Side-chain choices for a nanobody against Sulfobacillus 3-hydroxyacyl-CoA dehydrogenase

The target, 3-hydroxyacyl-CoA dehydrogenase from Sulfobacillus (possibly a single domain): MAQEWEGELLTRFQLATFLEAVRLYDEGIANAEDIDIAMRAGAGLPMGPFAWADETGLDVILEQLQQLTRAGNPNFAPPESLTDKVARGQLGNKSKRGYLRH

The starting binder, a 124-residue nanobody: QVQLVESGGGLVQAGGSLRLSCAASGFTSSDVVTAWFRRAPGKEREFVAAIEWPVGITFYTDSVKGRFTISRDHAKNTVSLQMNSLRPEDTAVYYCAAKNSVTLIEFEEKYKYWGQGTRVTVSA

Predicted starting complex, target first:
């Protein structure tokens, strides 16, 4: 269906953007808030990747990444910080704990 | 019928190593998380480590990171916990637990299936 492939495209784009942001976060380059500001400004994104992730739900994102990894897309392997946060119940806005301060 | 059977517990001196095994049977899909929990004398049961079956993503409690390794043998349907650099405070009954999902979680109430436990004693 035409709308299904459009959703897949957006999901993949958002996941790829988030994964790159997490690589910078995990390297200790900057905090999540500063990365979101920089990516909104530099890439013209309407919402920073960490704000998007916390709004979407870290558990939802983790499941999406696991599905892509299982389907043979190793570039979508879940980062350790994400799996750690989900395991500890830090799920984003809905739990008032995620990548951003709440 | 899901069954989890632990083995490998015993007495070991501090600084030593021990390998626990959990034989898992009766699951109808690979969408499973297997975890180890432990209960020390006089304490509440606590999370130790978990692994999800499809891709092998792991999660560890902070006190065992770097010392314990959870792994899965697909061929034998077993999940193992390699415990190195053991300390007296690691003394506990170790339980294998599982749930029908792929989300690693440290909360014991999310796990449906439980083994009988295997005792680990670490002497000074």
């Amino acid at each position: 269906m035409a709308q299904e492939w459009e959703g897949e495209l957006l999901t993949r784009f958002q996941l790829a953007t988030f994964l790159e942001a997490v690589r910078l976060y995990d390297e200790g380059i900057a905090n999540a808030e500063d990365i979101d500001i920089a990516m909104r400004a530099g890439a013209g994104l309407p919402m920073g990747p960490f704000a998007w992730a916390d709004e979407t739900g870290l558990d939802v994102i983790l499941e999406q990444l696991q599905q892509l990894t299982r389907a043979g897309n190793p570039n979508f392997a879940p980062p350790e910080s994400l799996t750690d946060k989900v395991a500890r119940g830090q799920l984003g806005n809905k739990s008032k704990r995620g990548y951003l301060r709440h | 019928q899901v069954q989890l059977v632990e083995s490998g517990g015993g007495l070991v001196q501090a600084g030593g190593s021990l390998r626990l095994s959990c034989a898992a049977s009766g699951f109808t899909s690979s969408d499973v998380v297997t975890a180890w929990f432990r209960r020390a004398p006089g304490k509440e049961r606590e999370f130790v480590a978990a692994i999800e079956w499809p891709v092998g993503i792991t999660f560890y409690t902070d006190s065992v990171k770097g010392r314990f390794t959870i792994s899965r043998d697909h061929a034998k349907n077993t999940v193992s916990l390699q415990m190195n650099s053991l300390r007296p405070e690691d003394t506990a009954v170790y339980y294998c637990a599982a749930k029908n999902s792929v989300t690693l979680i440290e909360f014991e109430e999310k796990y449906k299936y439980w083994g009988q436990g295997t005792r680990v004693t670490v002497s000074a």

Numbering is sequential along each chain and follows no antibody scheme. The site is mostly helical. The binder's CDR1 loop meets target R70, CDR2 lies against target residues from T69 to R88, and CDR3 reaches target Q66 and A87 to G89. In the binder's framework, D62 pairs with target R88, and K65 with target E80 and D84.

All structures and binding effects here are computed predictions, not experimental findings. Each variant is built from and compared with the baseline, the best design so far.

Problem: Binder D31 forms a salt bridge with target R70. Does D31Q impair predicted binding?

Solution: Yes, severely. The variant cannot be placed reliably on the target. Glutamine can hydrogen bond but is neutral, so the likely cost is the lost attraction to arginine.

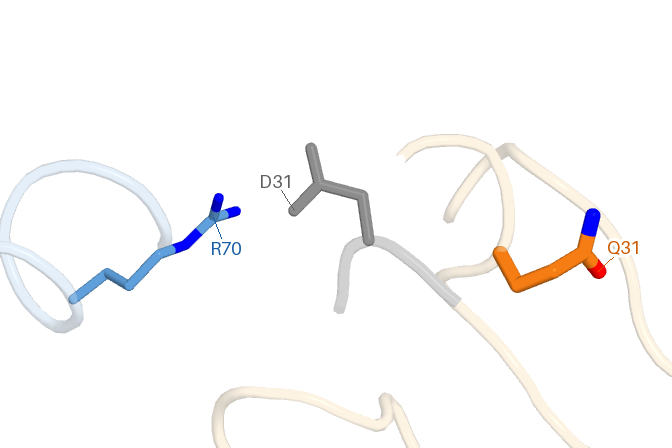
D31Q beside target R70, with the old side chain gray, the new one orange and target residues blue. Throughout, dashed lines are the polar contacts of just the one model drawn; the text follows the consensus of the predictions, so the two can differ.

Problem: Binder V102 rests against target Q66 and makes a backbone hydrogen bond to it, while binder I105 covers target A87. Does V102T+I105H represent an improvement in modelled binding?

Solution: No, a large regression, with no dependable pose. Both substitutions put polar groups where hydrocarbon met the target, and either could be responsible.

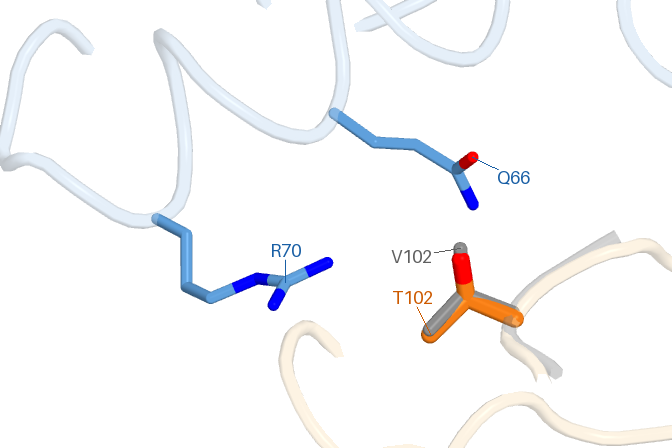
V102T with target Q66 and R70.

Problem: Binder V55, in CDR2, lies against target T69 and R70. How does V55I look for binding?

Solution: Very promising: predicted binding improves greatly. Isoleucine keeps those contacts and also reaches target Q66. Its extra carbon probably fills space along the helix while preserving valine's branched shape. V55I enters the baseline.

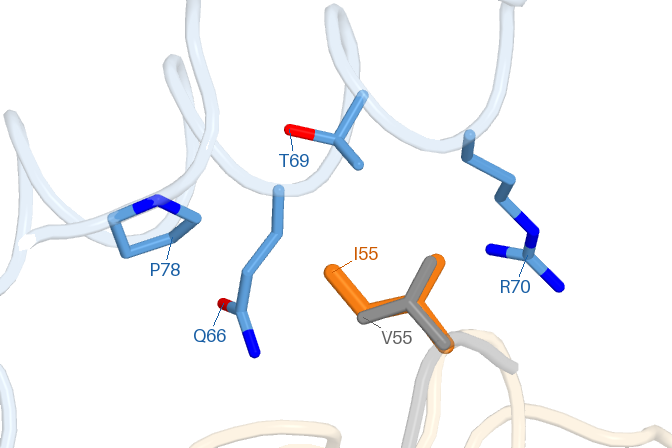
V55I among target Q66, T69, R70 and P78.

Problem: In the binder's CDR3, T103 grazes target V86, and L104 skims target T83, V86 and A87. Does T103L+L104V impair binding?

Solution: Yes, predicted binding is badly impaired, and no clear pose emerges. Such light contacts do not explain the loss; these residues may help shape the loop.

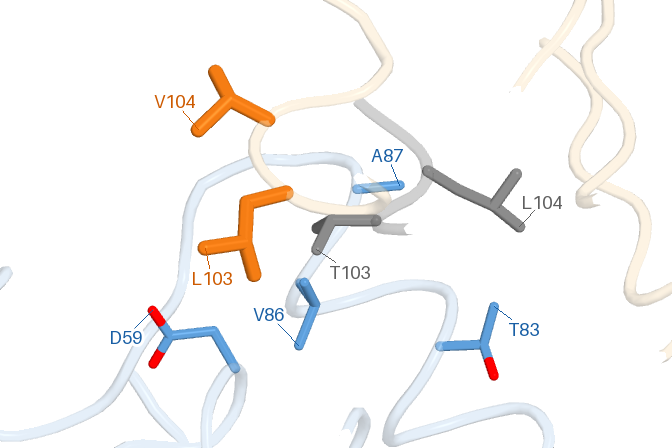
T103L+L104V near target D59, T83, V86 and A87.

Problem: Binder S30 just brushes target R70, and binder I57 sits against target Q66, P78 and T83. Is S30D+I57L an improvement?

Solution: Yes, a predicted improvement, and both substitutions join the baseline. Binder D30 still only brushes target R70. Binder L57 keeps target Q66 and P78 but leaves T83, and binder E52 gains a hydrogen bond to target Q66. Either negative charge near the arginine or a better-seated CDR2 could account for the gain.

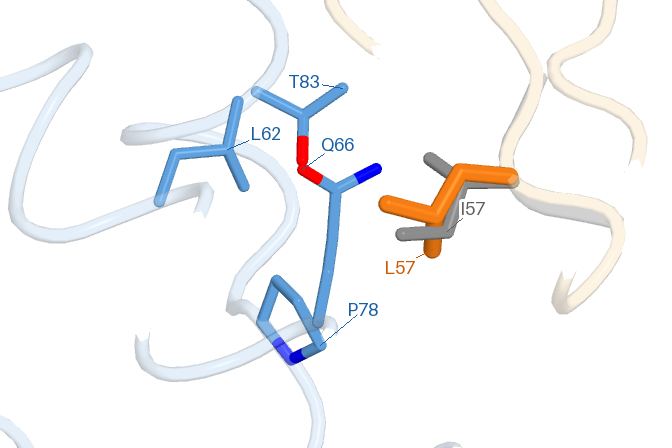
I57L with target L62, Q66, P78 and T83.

Problem: Binder F59 lies across target D84, A87 and R88, while binder I105 now only grazes target V86 and A87. How does F59K+I105L look for binding?

Solution: Poor; predicted binding deteriorates sharply, and the placement is uncertain. A flexible, charged lysine may be a bad substitute for a flat ring beside target R88, though the leucine could contribute.

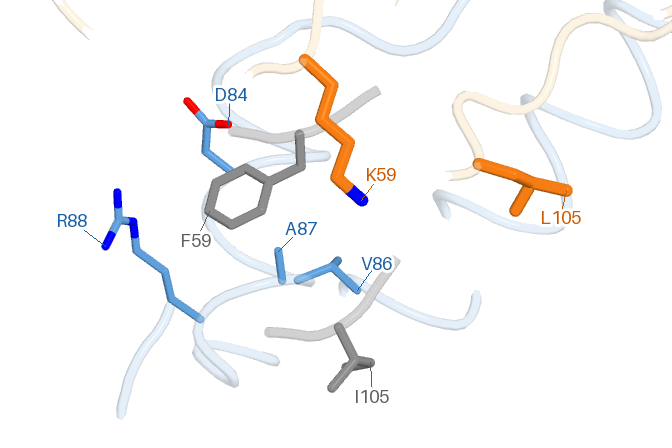
F59K+I105L with target D84, V86, A87 and R88.

Problem: Binder L57 contacts target Q66 and P78. Binder E106 leans on target R88 and shares a backbone-to-backbone hydrogen bond with target A87. Does L57Q+E106Y impair modelled binding?

Solution: Yes, heavily, leaving no trustworthy pose. Glutamine may suit the nonpolar proline less well, and tyrosine removes a negative charge near an arginine. Their effects cannot be separated.

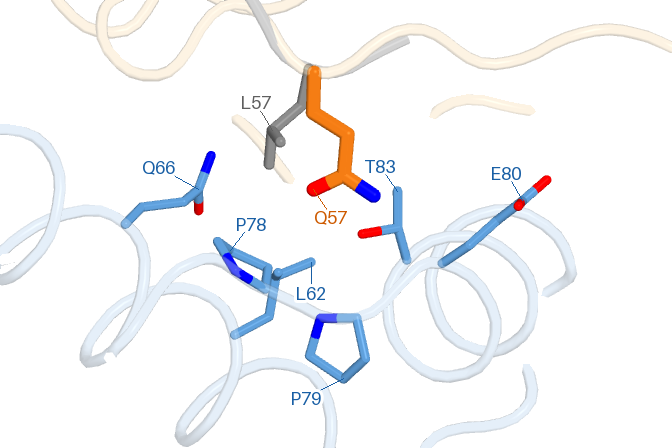
L57Q near target L62, Q66, P78 and T83.

Problem: Binder D31 pairs with target R70, and binder I105 lightly touches target V86 and A87. Does D31M+I105R represent an improvement?

Solution: No, a major predicted regression, without a settled pose. Methionine, like glutamine earlier, cannot form the salt bridge, which may be explanation enough. The new arginine also brings charge to a nonpolar patch.

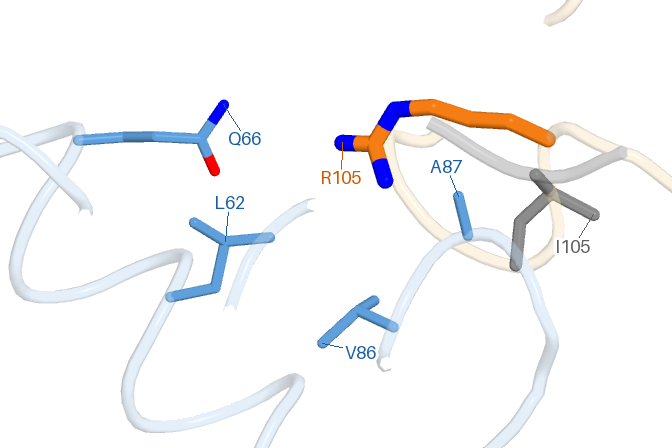
I105R with target L62, Q66, V86 and A87.

Problem: Binder D30 sits at the fringe of target R70, and binder V102 meets target Q66 through packing and a backbone hydrogen bond. How does D30T+V102I look for binding?

Solution: Promising: computed binding improves, and both substitutions are carried forward. Binder I102 retains valine's interactions and adds packing against target E63, while binder T30 stays peripheral. Wider coverage of the helix is a plausible cause, although neither substitution is tested alone.

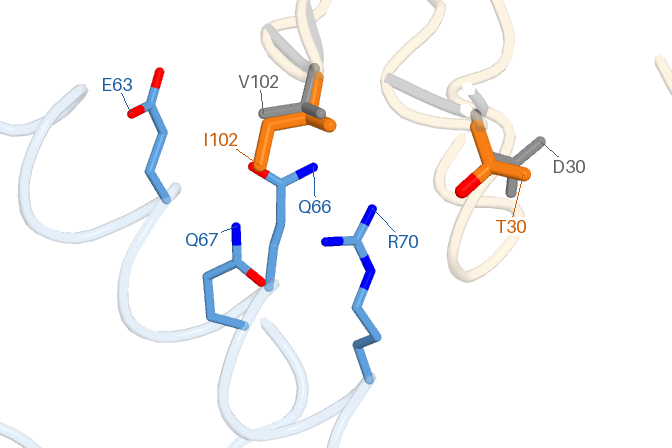
D30T+V102I with target E63, Q66, Q67 and R70.

Problem: Binder T30 scarcely reaches target R70, and binder I105 again rests on target A87. Does T30P+I105F impair predicted binding?

Solution: Yes, greatly, and the binder finds no convincing position. Proline may distort CDR1, or the phenyl ring may be too bulky for the space beside the alanine.

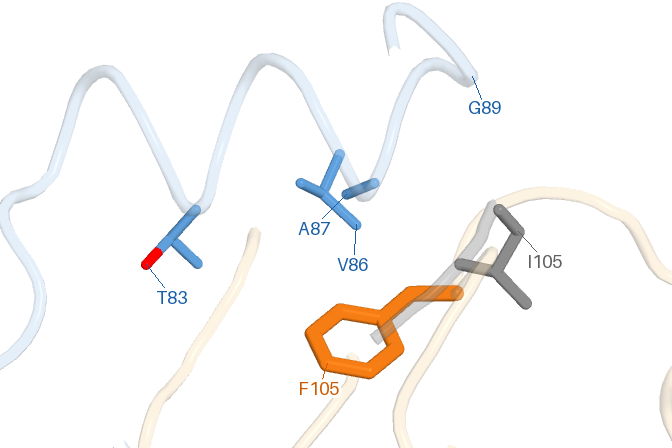
I105F near target T83, V86, A87 and G89.

Problem: Binder F59 covers target D84, A87 and R88, and binder F107 covers target R88 and G89. Is F59W+F107L an improvement in binding?

Solution: No, a large predicted regression. Binder W59 keeps only target A87, and binder L107 makes no lasting contact. Binder L57, K65 and E106 also lose their contacts with target P78, E80 and R88, respectively. The phenylalanines around target R88 may together seat the wider interface.

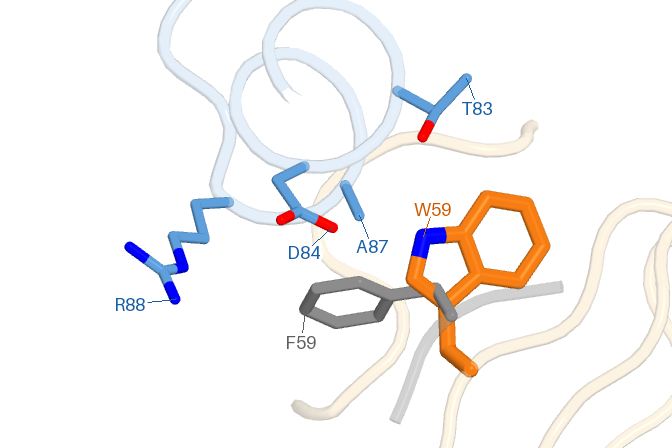
F59W with target T83, D84, A87 and R88.

Problem: Binder F59 spans target D84, A87 and R88, while binder I102 lies along target E63 and Q66. How does F59H+I102E look for binding?

Solution: Poor; modelled binding deteriorates steeply, and the pose changes. Binder H59 now touches target V60 and hydrogen bonds to target E63, while binder E102 meets target T11. Repulsion between the new glutamate and target E63, or loss of the nonpolar ring, may disfavor the original placement.

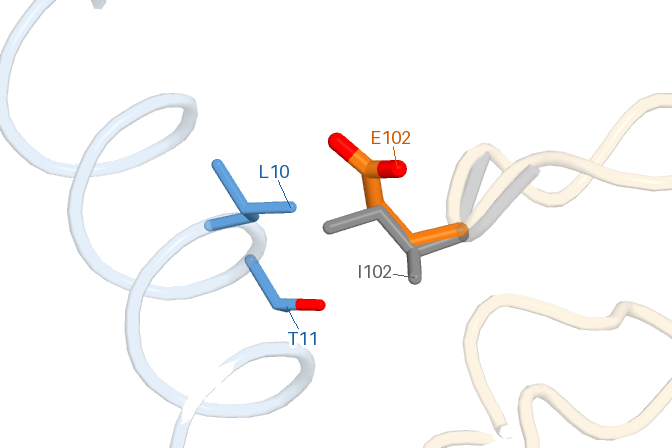
I102E with target L10 and T11.

Problem: Binder E52, in CDR2, hydrogen bonds to target Q66. Does E52P impair binding?

Solution: Yes, predicted binding is far weaker, with no reliable arrangement. Proline cannot make that side-chain bond and also restricts the backbone, so it may disturb the whole loop.

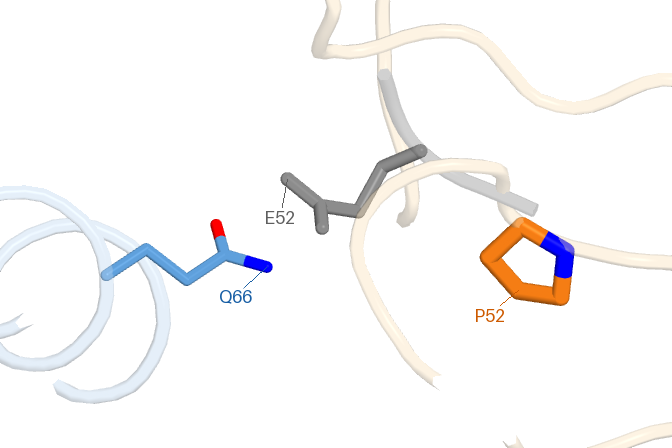
E52P beside target Q66.

Problem: Binder F59 rests on target D84, A87 and R88, and binder I102 on target E63 and Q66. Does F59Y+I102K represent an improvement?

Solution: No, a severe computed regression, with the pose unresolved. Lysine could in principle pair with target E63, but it gives up compact branched packing. Tyrosine's hydroxyl may also be hard to accommodate.

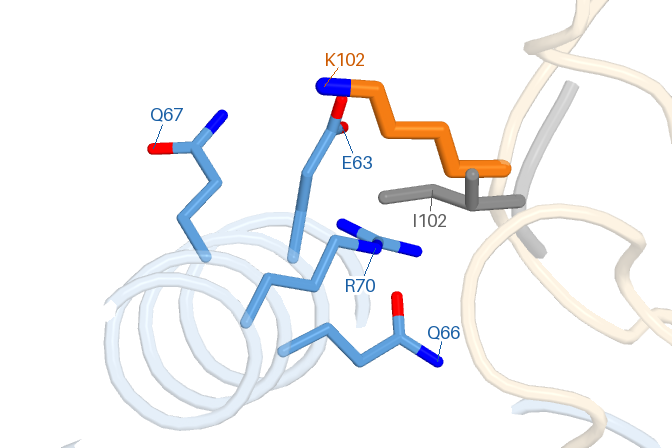
I102K with target E63, Q66, Q67 and R70.

Problem: Binder E52 hydrogen bonds to target Q66, and binder I102 contacts target E63 and Q66. How does E52D+I102V, which shortens each by a carbon, look for binding?

Solution: Unremarkable, with predicted binding about unchanged, so the baseline stays. The pose shifts, however: binder D52 grazes target T11, and binder V102 settles on target L10 and T11. New contacts may offset lost ones, so the tie does not show that shorter residues serve equally at the original site.

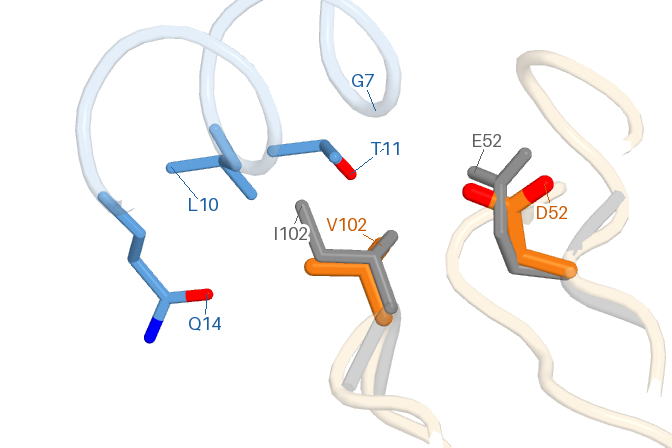
E52D+I102V with target G7, L10, T11 and Q14.

Problem: Binder P54 presses against target R70, and binder L104 skims target T83, V86 and A87. Does P54Y+L104F impair modelled binding?

Solution: Yes, drastically, and no credible pose results. The larger rings may crowd the interface, and removing proline may loosen the CDR2 turn.

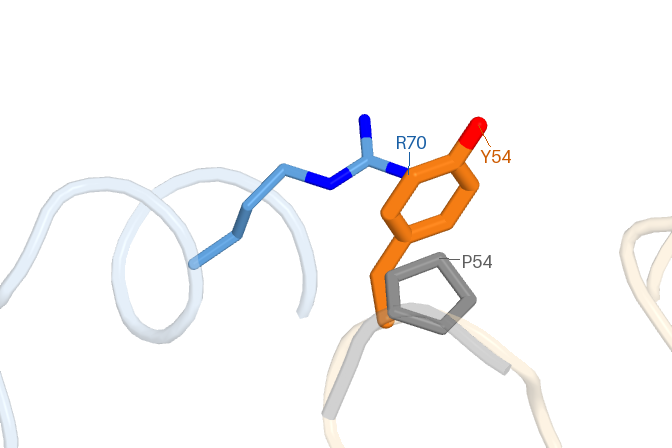
P54Y beside target R70.

Problem: Binder L104 has only glancing contact with target T83, V86 and A87. Is L104H alone an improvement?

Solution: No, a large predicted regression, with no well-defined placement. Here the loss belongs to position 104, yet its contacts offer little explanation. Leucine may support the conformation of CDR3, which would also fit the variants carrying valine or phenylalanine there.

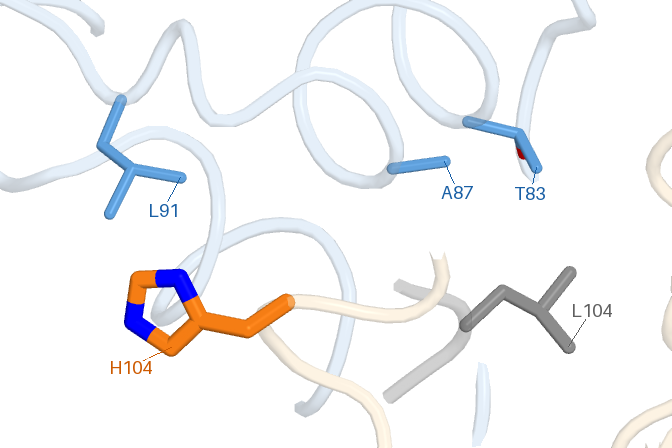
L104H near target T83, A87 and L91.

Problem: Binder E52 hydrogen bonds to target Q66, and binder F59 lies over target D84, A87 and R88. How does E52S+F59D look for binding?

Solution: Poor; expected binding deteriorates greatly, and the pose is indeterminate. Serine is probably too short for the same hydrogen bond, while aspartate removes the ring and puts a like charge near target D84.

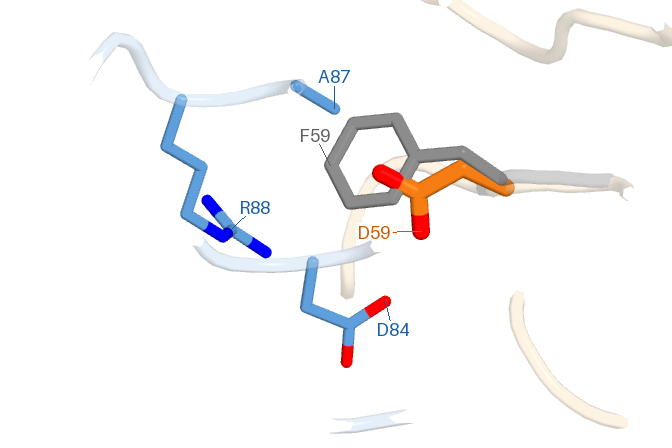
F59D with target D84, A87 and R88.

Problem: Binder I55 contacts target Q66, T69, R70 and P78. Binder I102 touches target E63 and Q66, with a backbone hydrogen bond to the latter. Does I55V+I102P impair predicted binding?

Solution: Yes, by a wide margin, and the complex takes no dependable form. Valine reverses an earlier gain, and proline, which lacks a backbone NH, may disrupt the hydrogen bond or bend CDR3.

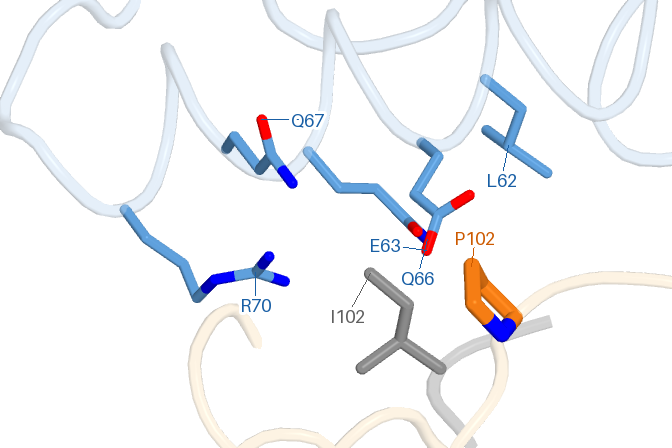
I102P with target L62, E63, Q66, Q67 and R70.

The best design overall carries S30T+V55I+I57L+V102I relative to the start: QVQLVESGGGLVQAGGSLRLSCAASGFTSTDVVTAWFRRAPGKEREFVAAIEWPIGLTFYTDSVKGRFTISRDHAKNTVSLQMNSLRPEDTAVYYCAAKNSITLIEFEEKYKYWGQGTRVTVSA

Its predicted binding is far better than the starting binder's, although confidence in the modelled interface is only moderate.

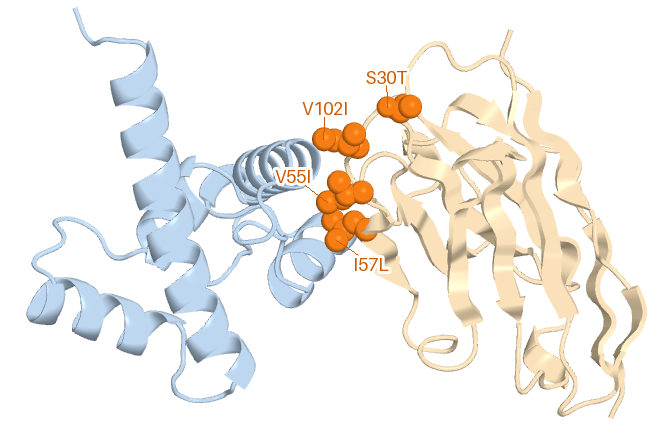
The final complex, with the target pale blue, the binder pale orange and side chains that differ from the start as orange spheres.

What does this target want from a binder? The predictions favor branched, nonpolar side chains around target Q66. The clearest case is isoleucine at binder position 55, which helps on its own. Binder L57 and I102 sit against the same glutamine, but each arrives with a substitution at position 30, so their individual credit is less certain. Hydrogen bonds accompany this packing, from binder E52 and the I102 backbone to target Q66, and from binder T103 to target E63.

Around the target's arginines, the predictions favor an acidic partner with rings packed nearby. Target R70 takes binder D31 and P54. Target R88 takes binder D62, F59 and F107, along with binder E106, whose backbone bonds to target A87. Binder I105 covers that alanine, binder K65 pairs with target E80, and binder L104 is worth keeping despite its light contact.

The predictions disfavor neutralizing binder D31, placing proline at position 52 or placing histidine at 104. On the weaker evidence of paired substitutions, they also disfavor replacing binder F59 or I105, and putting charge or proline at 102. Overall, they favor small adjustments to aliphatic shape that leave the arginines' salt bridges and aromatic contacts in place.